# Side-chain swaps in a nanobody against a phytanoyl-CoA dioxygenase family protein

The target was a phytanoyl-CoA dioxygenase family protein from a Gammaproteobacteria bacterium.

Target sequence: MDATTPSIEAAVERIGTEGFAVIPNLVDEDRLARLSEDSDALLHPIDQPGLNGTRATGRMFKGLFRSSRAFDDIIVHPTILAVVRGVLVGPKQTESGYSSHYGNAFRDIQLSTTMIKDVQPGEDIRALHQDDGYFPIPRPRQPLAVNTLLAIDPFTVANGATRLVPRSHHWSKKLEPDHDFVTVEMDAGSILIFNGAVWHGRGPNTTADRCRRALNIFYSCSWLRPLDGHYCGLPEADVDRLPAPLKALL

Starting nanobody, numbered sequentially along the chain: QVQLQESGGGLVQAGGSLRLSCAASGSSISLYTMGWYRQAPGKLRELVAAISRYGVTNYADSVKGRFTISRDNAKNTVYLQMNSLKAEDTAVYYCNALRTRGGKVDDYWGQGTQVTVSS

Co-folded model of the target and the binder:
């Protein structure tokens, strides 16, 4: 990381105020090449009944965590987890010395869902939405979830980069699909991290021949039901064999 | 440029096995995600199996558990072991080498090899 990379504390503060932050060049060139090649193997055009039938509106590989260990180092990346914890848990509030027999079991973060997304040339926009809309807690409310998009390909206006409405995570009003937005451009290997309440979507891919792939890792407060279900769909026996940092997220 | 040549196709009885090979020249397959596709008459070409140079694999649901893709980078060759063959597996099988950089897809295809499964 170079001198222009935000500190963890600065990224957490920016997510708190603006709803999102970008950490440039999270992964180095070699790791990015591995991401690209592993993603190409998983995103090869296999018909996925129920996703788009026979129509292509983009490529997606859901259930990434249950299907592969090849992305685990990014799922538990120290920088990502520190930022996500800073947003969802914050600093410890029990400086008076009180402790609980349950410790932090209900005051931590968890893995919720993982996938690879791809925006194909000619694909139309995706309208503004909120990722934390599944949780039936009235707004305004504490942050419940943090989403991440690691750029496998550069994000640009032309290729369908994320659109988002800064500061919208503070709002309690009904989502306005046609609201003004900013476009989040970033180099490949950079990560966009945002509060699950932020109004966001993406632009169209108007290029003739450039796909836009992203690794998508969604985290939530550990007291919520994860979107991919218990253990993110991994069998219990396989969970028992995972390294401690991954196990702590399940 | 990568040039790909498939071999190992032919006629086989249902329940039998075949092993397809794809020899590459002009460049090392170590730079590519390798795959096998197939096309039956009147159908679109479909993925059968793919493998990254790091060993990540993907299989079509219709062949999972029966087919195994593998690669030998030293021999510049990719294989498809096909077991428990069914009539529905009858198709021309194509080898593919795929490399995506900056979102731009570069891919190369072999000429194909016929696999015919008789009942």
């Amino acid at each position: 990381m170079d001198a222009t990379t935000p500190s963890i504390e600065a990224a957490v503060e920016r997510i708190g105020t603006e709803g999102f932050a970008v950490i440039p060049n999270l992964v180095d060139e070699d790791r990015l090449a591995r991401l690209s090649e592993d993603s190409d193997a998983l995103l090869h055009p296999i018909d996925q009944p129920g996703l788009n039938g026979t129509r292509a509106t983009g490529r997606m590989f859901k259930g990434l965590f249950r299907s592969s260990r090849a992305f685990d180092d990014i799922i538990v990346h120290p920088t990502i987890l520190a930022v996500v914890r800073g947003v969802l848990v914050g600093p410890k509030q029990t400086e008076s010395g009180y402790s609980s027999h349950y410790g932090n079991a209900f005051r931590d973060i968890q893995l919720s869902t993982t996938m690879i997304k791809d925006v194909q040339p000619g694909e139309d926009i995706r309208a503004l939405h909120q990722d934390d809309g599944y949780f039936p807690i009235p707004r305004p409310r504490q942050p419940l979830a943090v989403n991440t998009l690691l750029a496998i390909d550069p994000f640009t206006v032309a290729n369908g980069a994320t659109r988002l409405v800064p500061r919208s995570h503070h709002w309690s009003k009904k989502l306005e699909p046609d609201h003004d937005f900013v476009t989040v451009e970033m180099d490949a290997g950079s990560i966009l991290i945002f509060n699950g309440a932020v109004w966001h979507g993406r632009g169209p891919n108007t290029t003739a021949d450039r796909c836009r792939r992203a690794l998508n890792i969604f985290y939530s407060c550990s007291w919520l039901r994860p979107l991919d279900g218990h253990y993110c769909g991994l069998p219990e026996a396989d969970v028992d064999r995972l390294p401690a940092p991954l196990k702590a997220l399940l | 440029q990568v040039q790909l040549q498939e071999s190992g196709g032919g006629l086989v009885q249902a329940g039998g096995s075949l092993r397809l090979s794809c020899a590459a020249s002009g460049s090392s397959i170590s730079l590519y995600t390798m795959g096998w596709y197939r096309q039956a008459p009147g159908k679109l070409r479909e993925l059968v199996a793919a493998i990254s140079r790091y060993g990540v694999t993907n299989y079509a649901d219709s062949v999972k558990g029966r087919f195994t893709i593998s690669r030998d980078n030293a021999k510049n060759t990719v294989y498809l072991q096909m077991n428990s063959l069914k009539a529905e597996d009858t198709a021309v099988y194509y080898c593919n080498a795929l490399r995506t950089r900056g979102g731009k897809v570069d891919d190369y295809w072999g000429q194909g090899t016929q696999v015919t499964v008789s009942s």

All structures and binding effects described here were computed, not measured.

## Variant 1: Leu98Lys

Swapping Leu98 in the binder's CDR3 for lysine was predicted to stabilize the complex relative to the starting design, the initial reference. Leucine had rested against target Asp40 and His44. Lysine kept the Asp40 contact, left His44 and lay near the target's positively charged Arg59. Further along the loop, the backbone of binder Gly102 gained a hydrogen bond to target Arg210.

Attraction to the acidic Asp40 may have outweighed repulsion from Arg59, although no salt bridge appeared in the model. This variant became the reference.

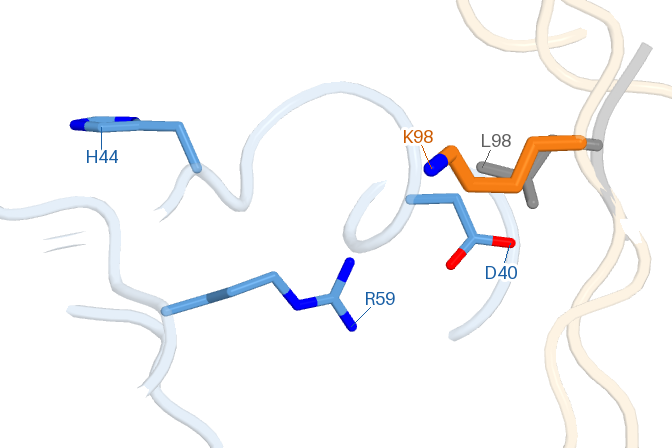
Leu98Lys beside target Asp40, His44 and Arg59, with the old side chain in gray, the new one in orange and target residues in blue. These views use one predicted model apiece and draw its polar contacts as dashes; only those that persist from model to model count as bonds in the text.

## Variant 2: Gly103His

The CDR3 swap Gly103His was strongly disfavored by the calculation and was dropped. The glycine backbone had formed hydrogen bonds to target Asp153 and to the backbone of target Cys211. With histidine, the binder could not be placed reliably. Backbone pairing requires a close approach, and glycine, which lacks a side chain, probably fitted where a ring could not.

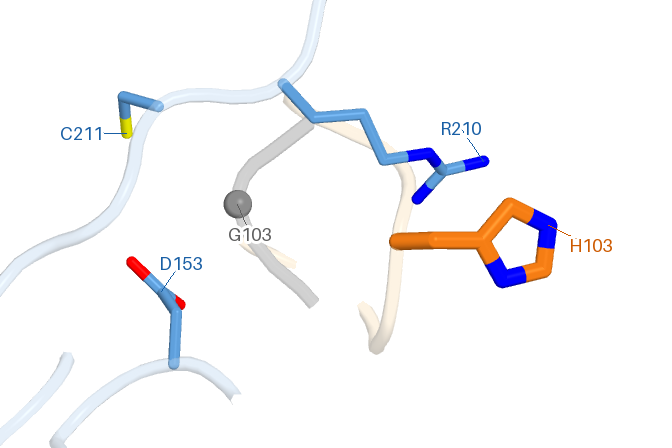
Gly103His laid onto the reference pose, with target Asp153, Arg210 and Cys211.

## Variant 3: Val56Leu

In CDR2, Val56Leu was favored by the calculation. Valine had touched target Asp38 and Leu42, and leucine kept these contacts while also reaching target Phe71. The longer side chain plausibly covered more of the hydrophobic patch formed by Leu42 and Phe71. The swap joined Leu98Lys in the reference.

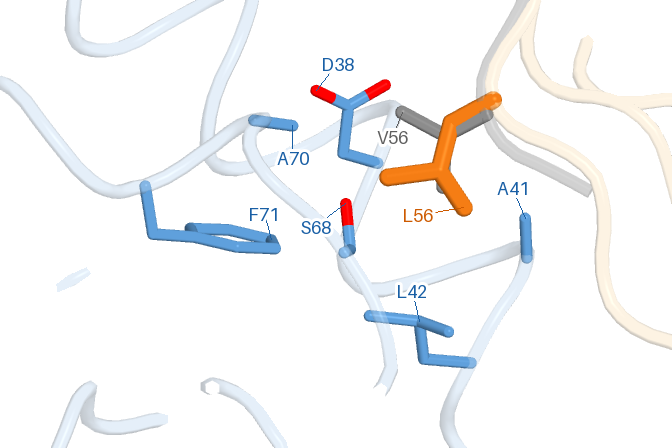
Val56Leu among target Asp38, Ala41, Leu42, Ser68, Ala70 and Phe71.

## Variant 4: Lys98His

Replacing binder Lys98 with histidine was predicted to destabilize the complex greatly, so lysine stayed. Histidine still touched target Asp40, added a contact with target Pro45 and removed the like-charge pairing with target Arg59. These changes do not explain the result. One possibility is that a rigid, mostly neutral ring complemented Asp40 less well than a flexible, positive side chain.

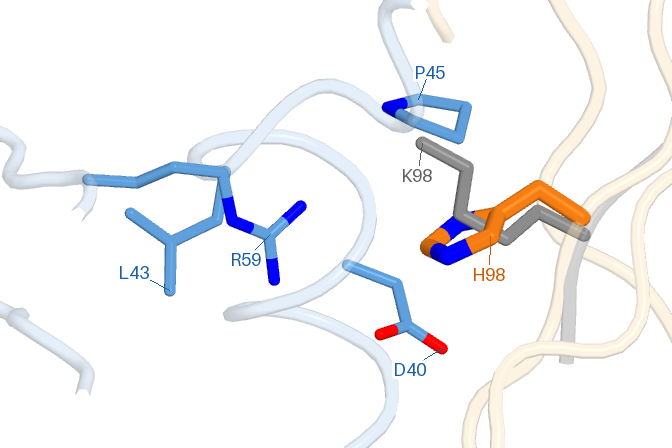
Lys98His with target Asp40, Leu43, Pro45 and Arg59.

## Variant 5: Leu31Phe and Gly103Asp

This variant combined Leu31Phe in CDR1 with Gly103Asp in CDR3, and the calculation heavily disfavored it. Binder Leu31 had only grazed target Glu37, whereas Gly103 had bonded through its backbone to target Asp153 and Cys211. No dependable binding arrangement emerged, and neither swap was kept.

The histidine result made position 103 the likelier cause, and an aspartate there might also have repelled Asp153. However, Leu31Phe was not tested alone, so its share remained unknown.

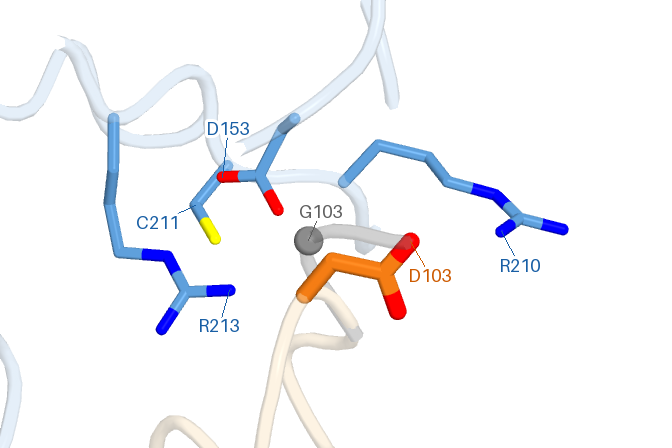
Gly103Asp with target Asp153, Arg210, Cys211 and Arg213.

## Variant 6: Asn58Gln

Lengthening a CDR2 amide through Asn58Gln was predicted to destabilize the complex markedly. Asparagine had hydrogen-bonded to the backbone of target Ala41 and leaned on target Leu42. Glutamine touched target Leu42 and Phe61 but lost that bond. A backbone partner has little freedom to move, so the extra methylene probably carried the amide out of position. The reference retained Asn58.

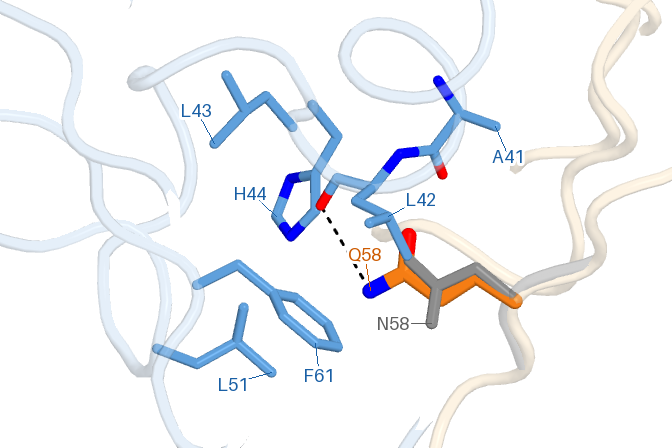
Asn58Gln near target Ala41, Leu42, His44 and Phe61.

## Variant 7: Thr100Ser

Thr100Ser, in CDR3, was strongly disfavored by the calculation and was set aside. Threonine had made backbone hydrogen bonds to target Ser36 and Asp40, while its side chain bonded to Asp40 and lay against target Arg213. Serine preserved only the side-chain bond to Asp40. The two residues differ by a methyl group, which may have both supplied packing and held the binder backbone in a bonding geometry.

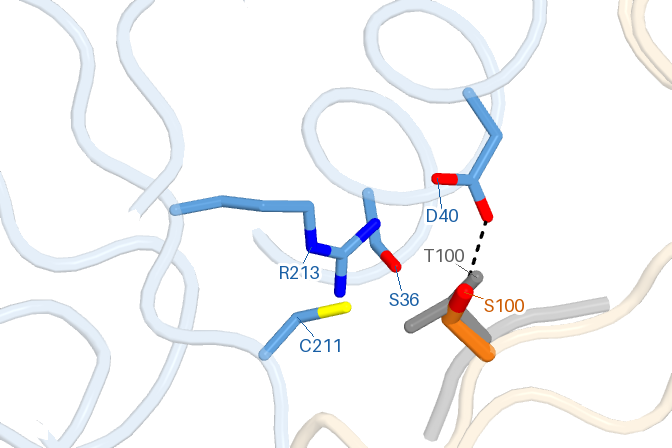
Thr100Ser with target Ser36, Asp40, Cys211 and Arg213.

## Variant 8: Gly103Gln

With Gly103Gln in the binder, the calculation predicted a large destabilization, and the reference stood. Glycine's backbone bonds to target Asp153 and Cys211 gave way to a model too uncertain to interpret. Glutamine is flexible and uncharged, which suggested that the difficulty at this position went beyond rings or negative charge.

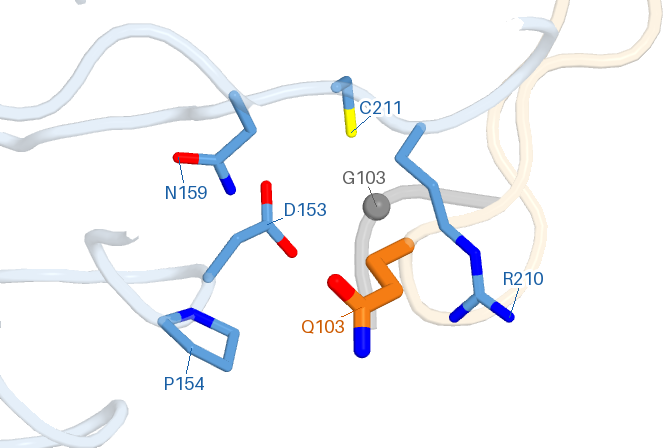
Gly103Gln amid target Asp153, Pro154, Asn159, Arg210 and Cys211.

## Variant 9: Ser52Ile

The CDR2 swap Ser52Ile was disfavored by a wide margin in the calculation. Serine had sat against target Asp38 and hydrogen-bonded to it, whereas the isoleucine variant had no trustworthy placement. A bulky hydrocarbon side chain cannot donate that bond, and it may have crowded the carboxylate as well. Ser52 was kept.

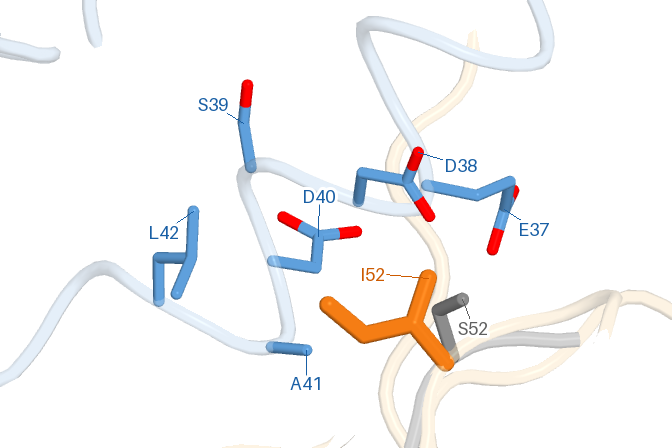
Ser52Ile superimposed on the reference pose, with target residues Glu37 through Leu42.

## Variant 10: Thr100Ala

Trimming binder Thr100 to alanine was predicted to destabilize the complex severely, leaving the reference unchanged. Threonine had engaged target Ser36, Asp40 and Arg213, but with alanine the binder's position was unresolved. Alanine lacks both the hydroxyl and the branching methyl. Together with the serine result, this suggested that the site made use of both groups.

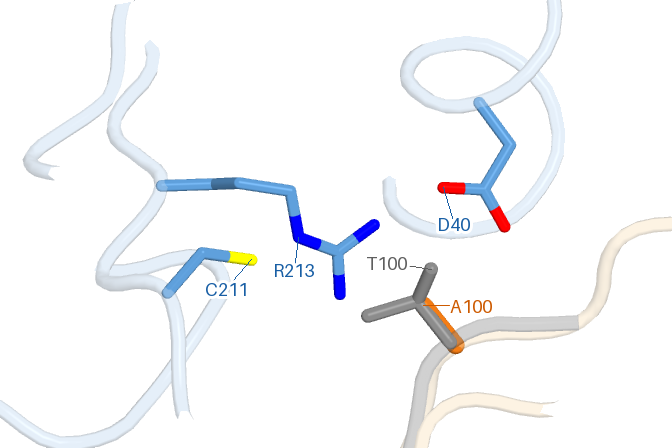
Thr100Ala overlaid on the reference pose, with target Asp40, Cys211 and Arg213.

## Variant 11: Tyr54Trp and Gly102Asp

Tyr54Trp in CDR2 and Gly102Asp in CDR3 were together predicted to stabilize the complex. Tyrosine had lain against target Arg34 and Glu37. Tryptophan kept the Arg34 contact and formed a hydrogen bond to Glu37, as its indole NH can do with a carboxylate. Binder Gly102 had only brushed target Asp153 and Arg210 in the current reference, while Asp102 made a backbone hydrogen bond to Arg210.

Either swap could have supplied the gain, since neither was tested alone. Both entered the reference.

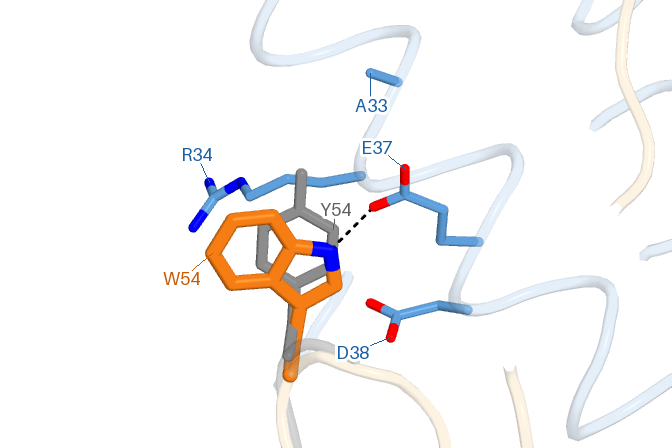
Tyr54Trp beside target Ala33, Arg34, Glu37 and Asp38.

## Variant 12: Lys104Arg

Lys104Arg in CDR3 left the predicted stability essentially unchanged. Lysine had touched target Asp209 and Arg210, forming a salt bridge with the aspartate. Arginine packed less closely but kept the bridge and remained near the like charge of Arg210. Positive charge therefore seemed to matter more than side-chain shape. The reference kept lysine.

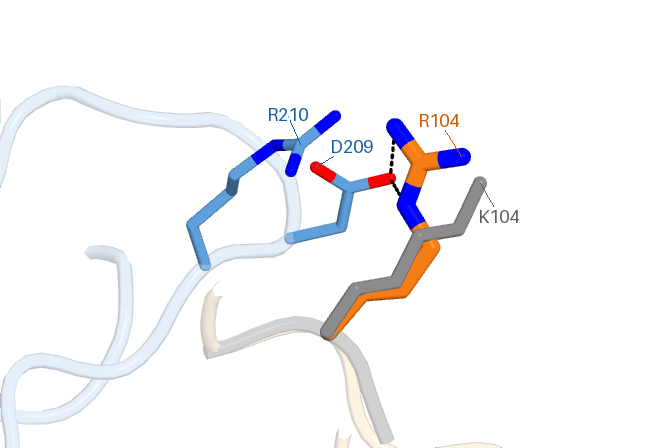
Lys104Arg with target Asp209 and Arg210.

## Variant 13: Lys98His and Lys104Arg

Pairing the binder swaps Lys98His and Lys104Arg was strongly disfavored by the calculation, and neither was adopted. His98 left behind lysine's like-charge pairing with target Arg59, touched target Asp40 and Pro45, and hydrogen-bonded to the Asp40 backbone. Arg104 preserved the salt bridge to target Asp209 and the contact with target Arg210. Meanwhile, binder Thr100 lost its backbone bond to target Ser36.

Histidine was the probable cause, because it had been strongly disfavored alone while Lys104Arg had been neutral.

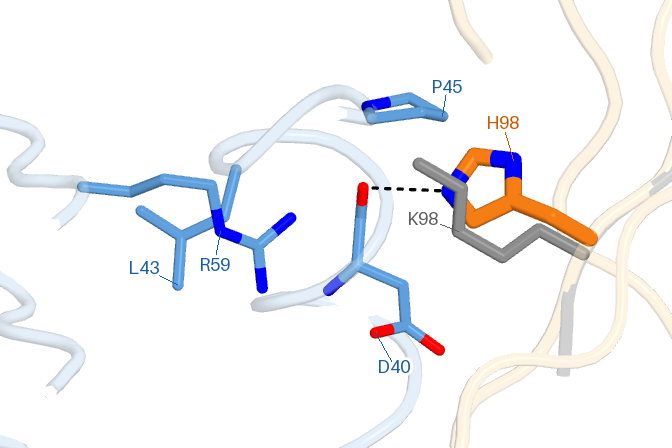
Lys98His near target Asp40, Leu43, Pro45 and Arg59.

## Variant 14: Gly103Leu

The binder swap Gly103Leu was predicted to destabilize the complex greatly and was discarded. Where glycine had bonded to target Asp153 and Cys211, leucine gave no reliable bound structure. A hydrophobic residue thus fared like the polar ones, suggesting that this position lacked room for a side chain or needed backbone angles most accessible to glycine.

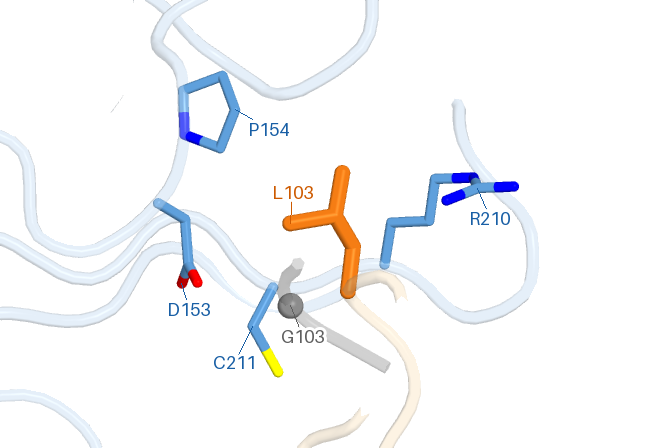
Gly103Leu with target Asp153, Pro154, Arg210 and Cys211.

## The final design

The best design was variant 11, which carried Tyr54Trp, Val56Leu, Leu98Lys and Gly102Asp. The calculation strongly favored it over the start, and its interface was predicted with confidence.

Final sequence: QVQLQESGGGLVQAGGSLRLSCAASGSSISLYTMGWYRQAPGKLRELVAAISRWGLTNYADSVKGRFTISRDNAKNTVYLQMNSLKAEDTAVYYCNAKRTRDGKVDDYWGQGTQVTVSS

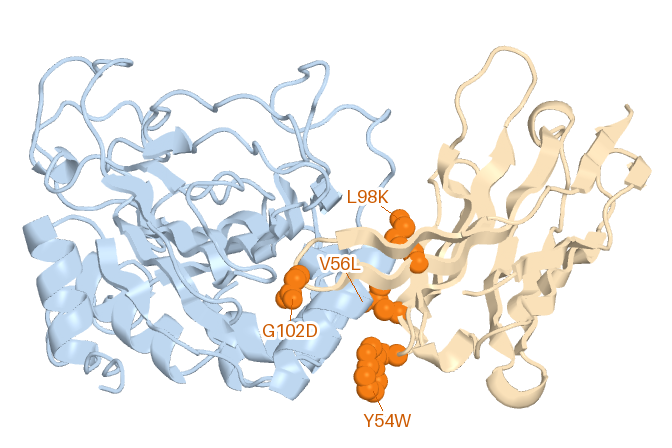
The whole final complex, with the target in pale blue, the binder in pale orange and side chains that differ from the start as orange spheres.

## What this target wants from a binder

Along the target's helical stretch from Arg34 to Leu42, the predictions favored closely fitted polar residues. Binder Ser52 bonded to target Asp38, binder Asn58 to the backbone of target Ala41, and binder Thr100 to target Ser36 and Asp40. They also favored leucine at binder position 56, reaching target Phe71, and lysine at 98, beside target Asp40. Binder Trp54 and Asp102 were supported only as a pair.

Against the target's loops, the predictions favored glycine at binder position 103, for backbone bonding to target Asp153 and Cys211. Lysine and arginine served about equally at binder position 104, opposite target Asp209.

The predictions argued against replacing the binder's Gly103, placing histidine at 98 or isoleucine at 52, lengthening Asn58 and trimming Thr100. Even conservative swaps were disfavored when they removed hydrogen bonds at positions 58 and 100, whereas the favored variants kept those anchors and added contacts around them.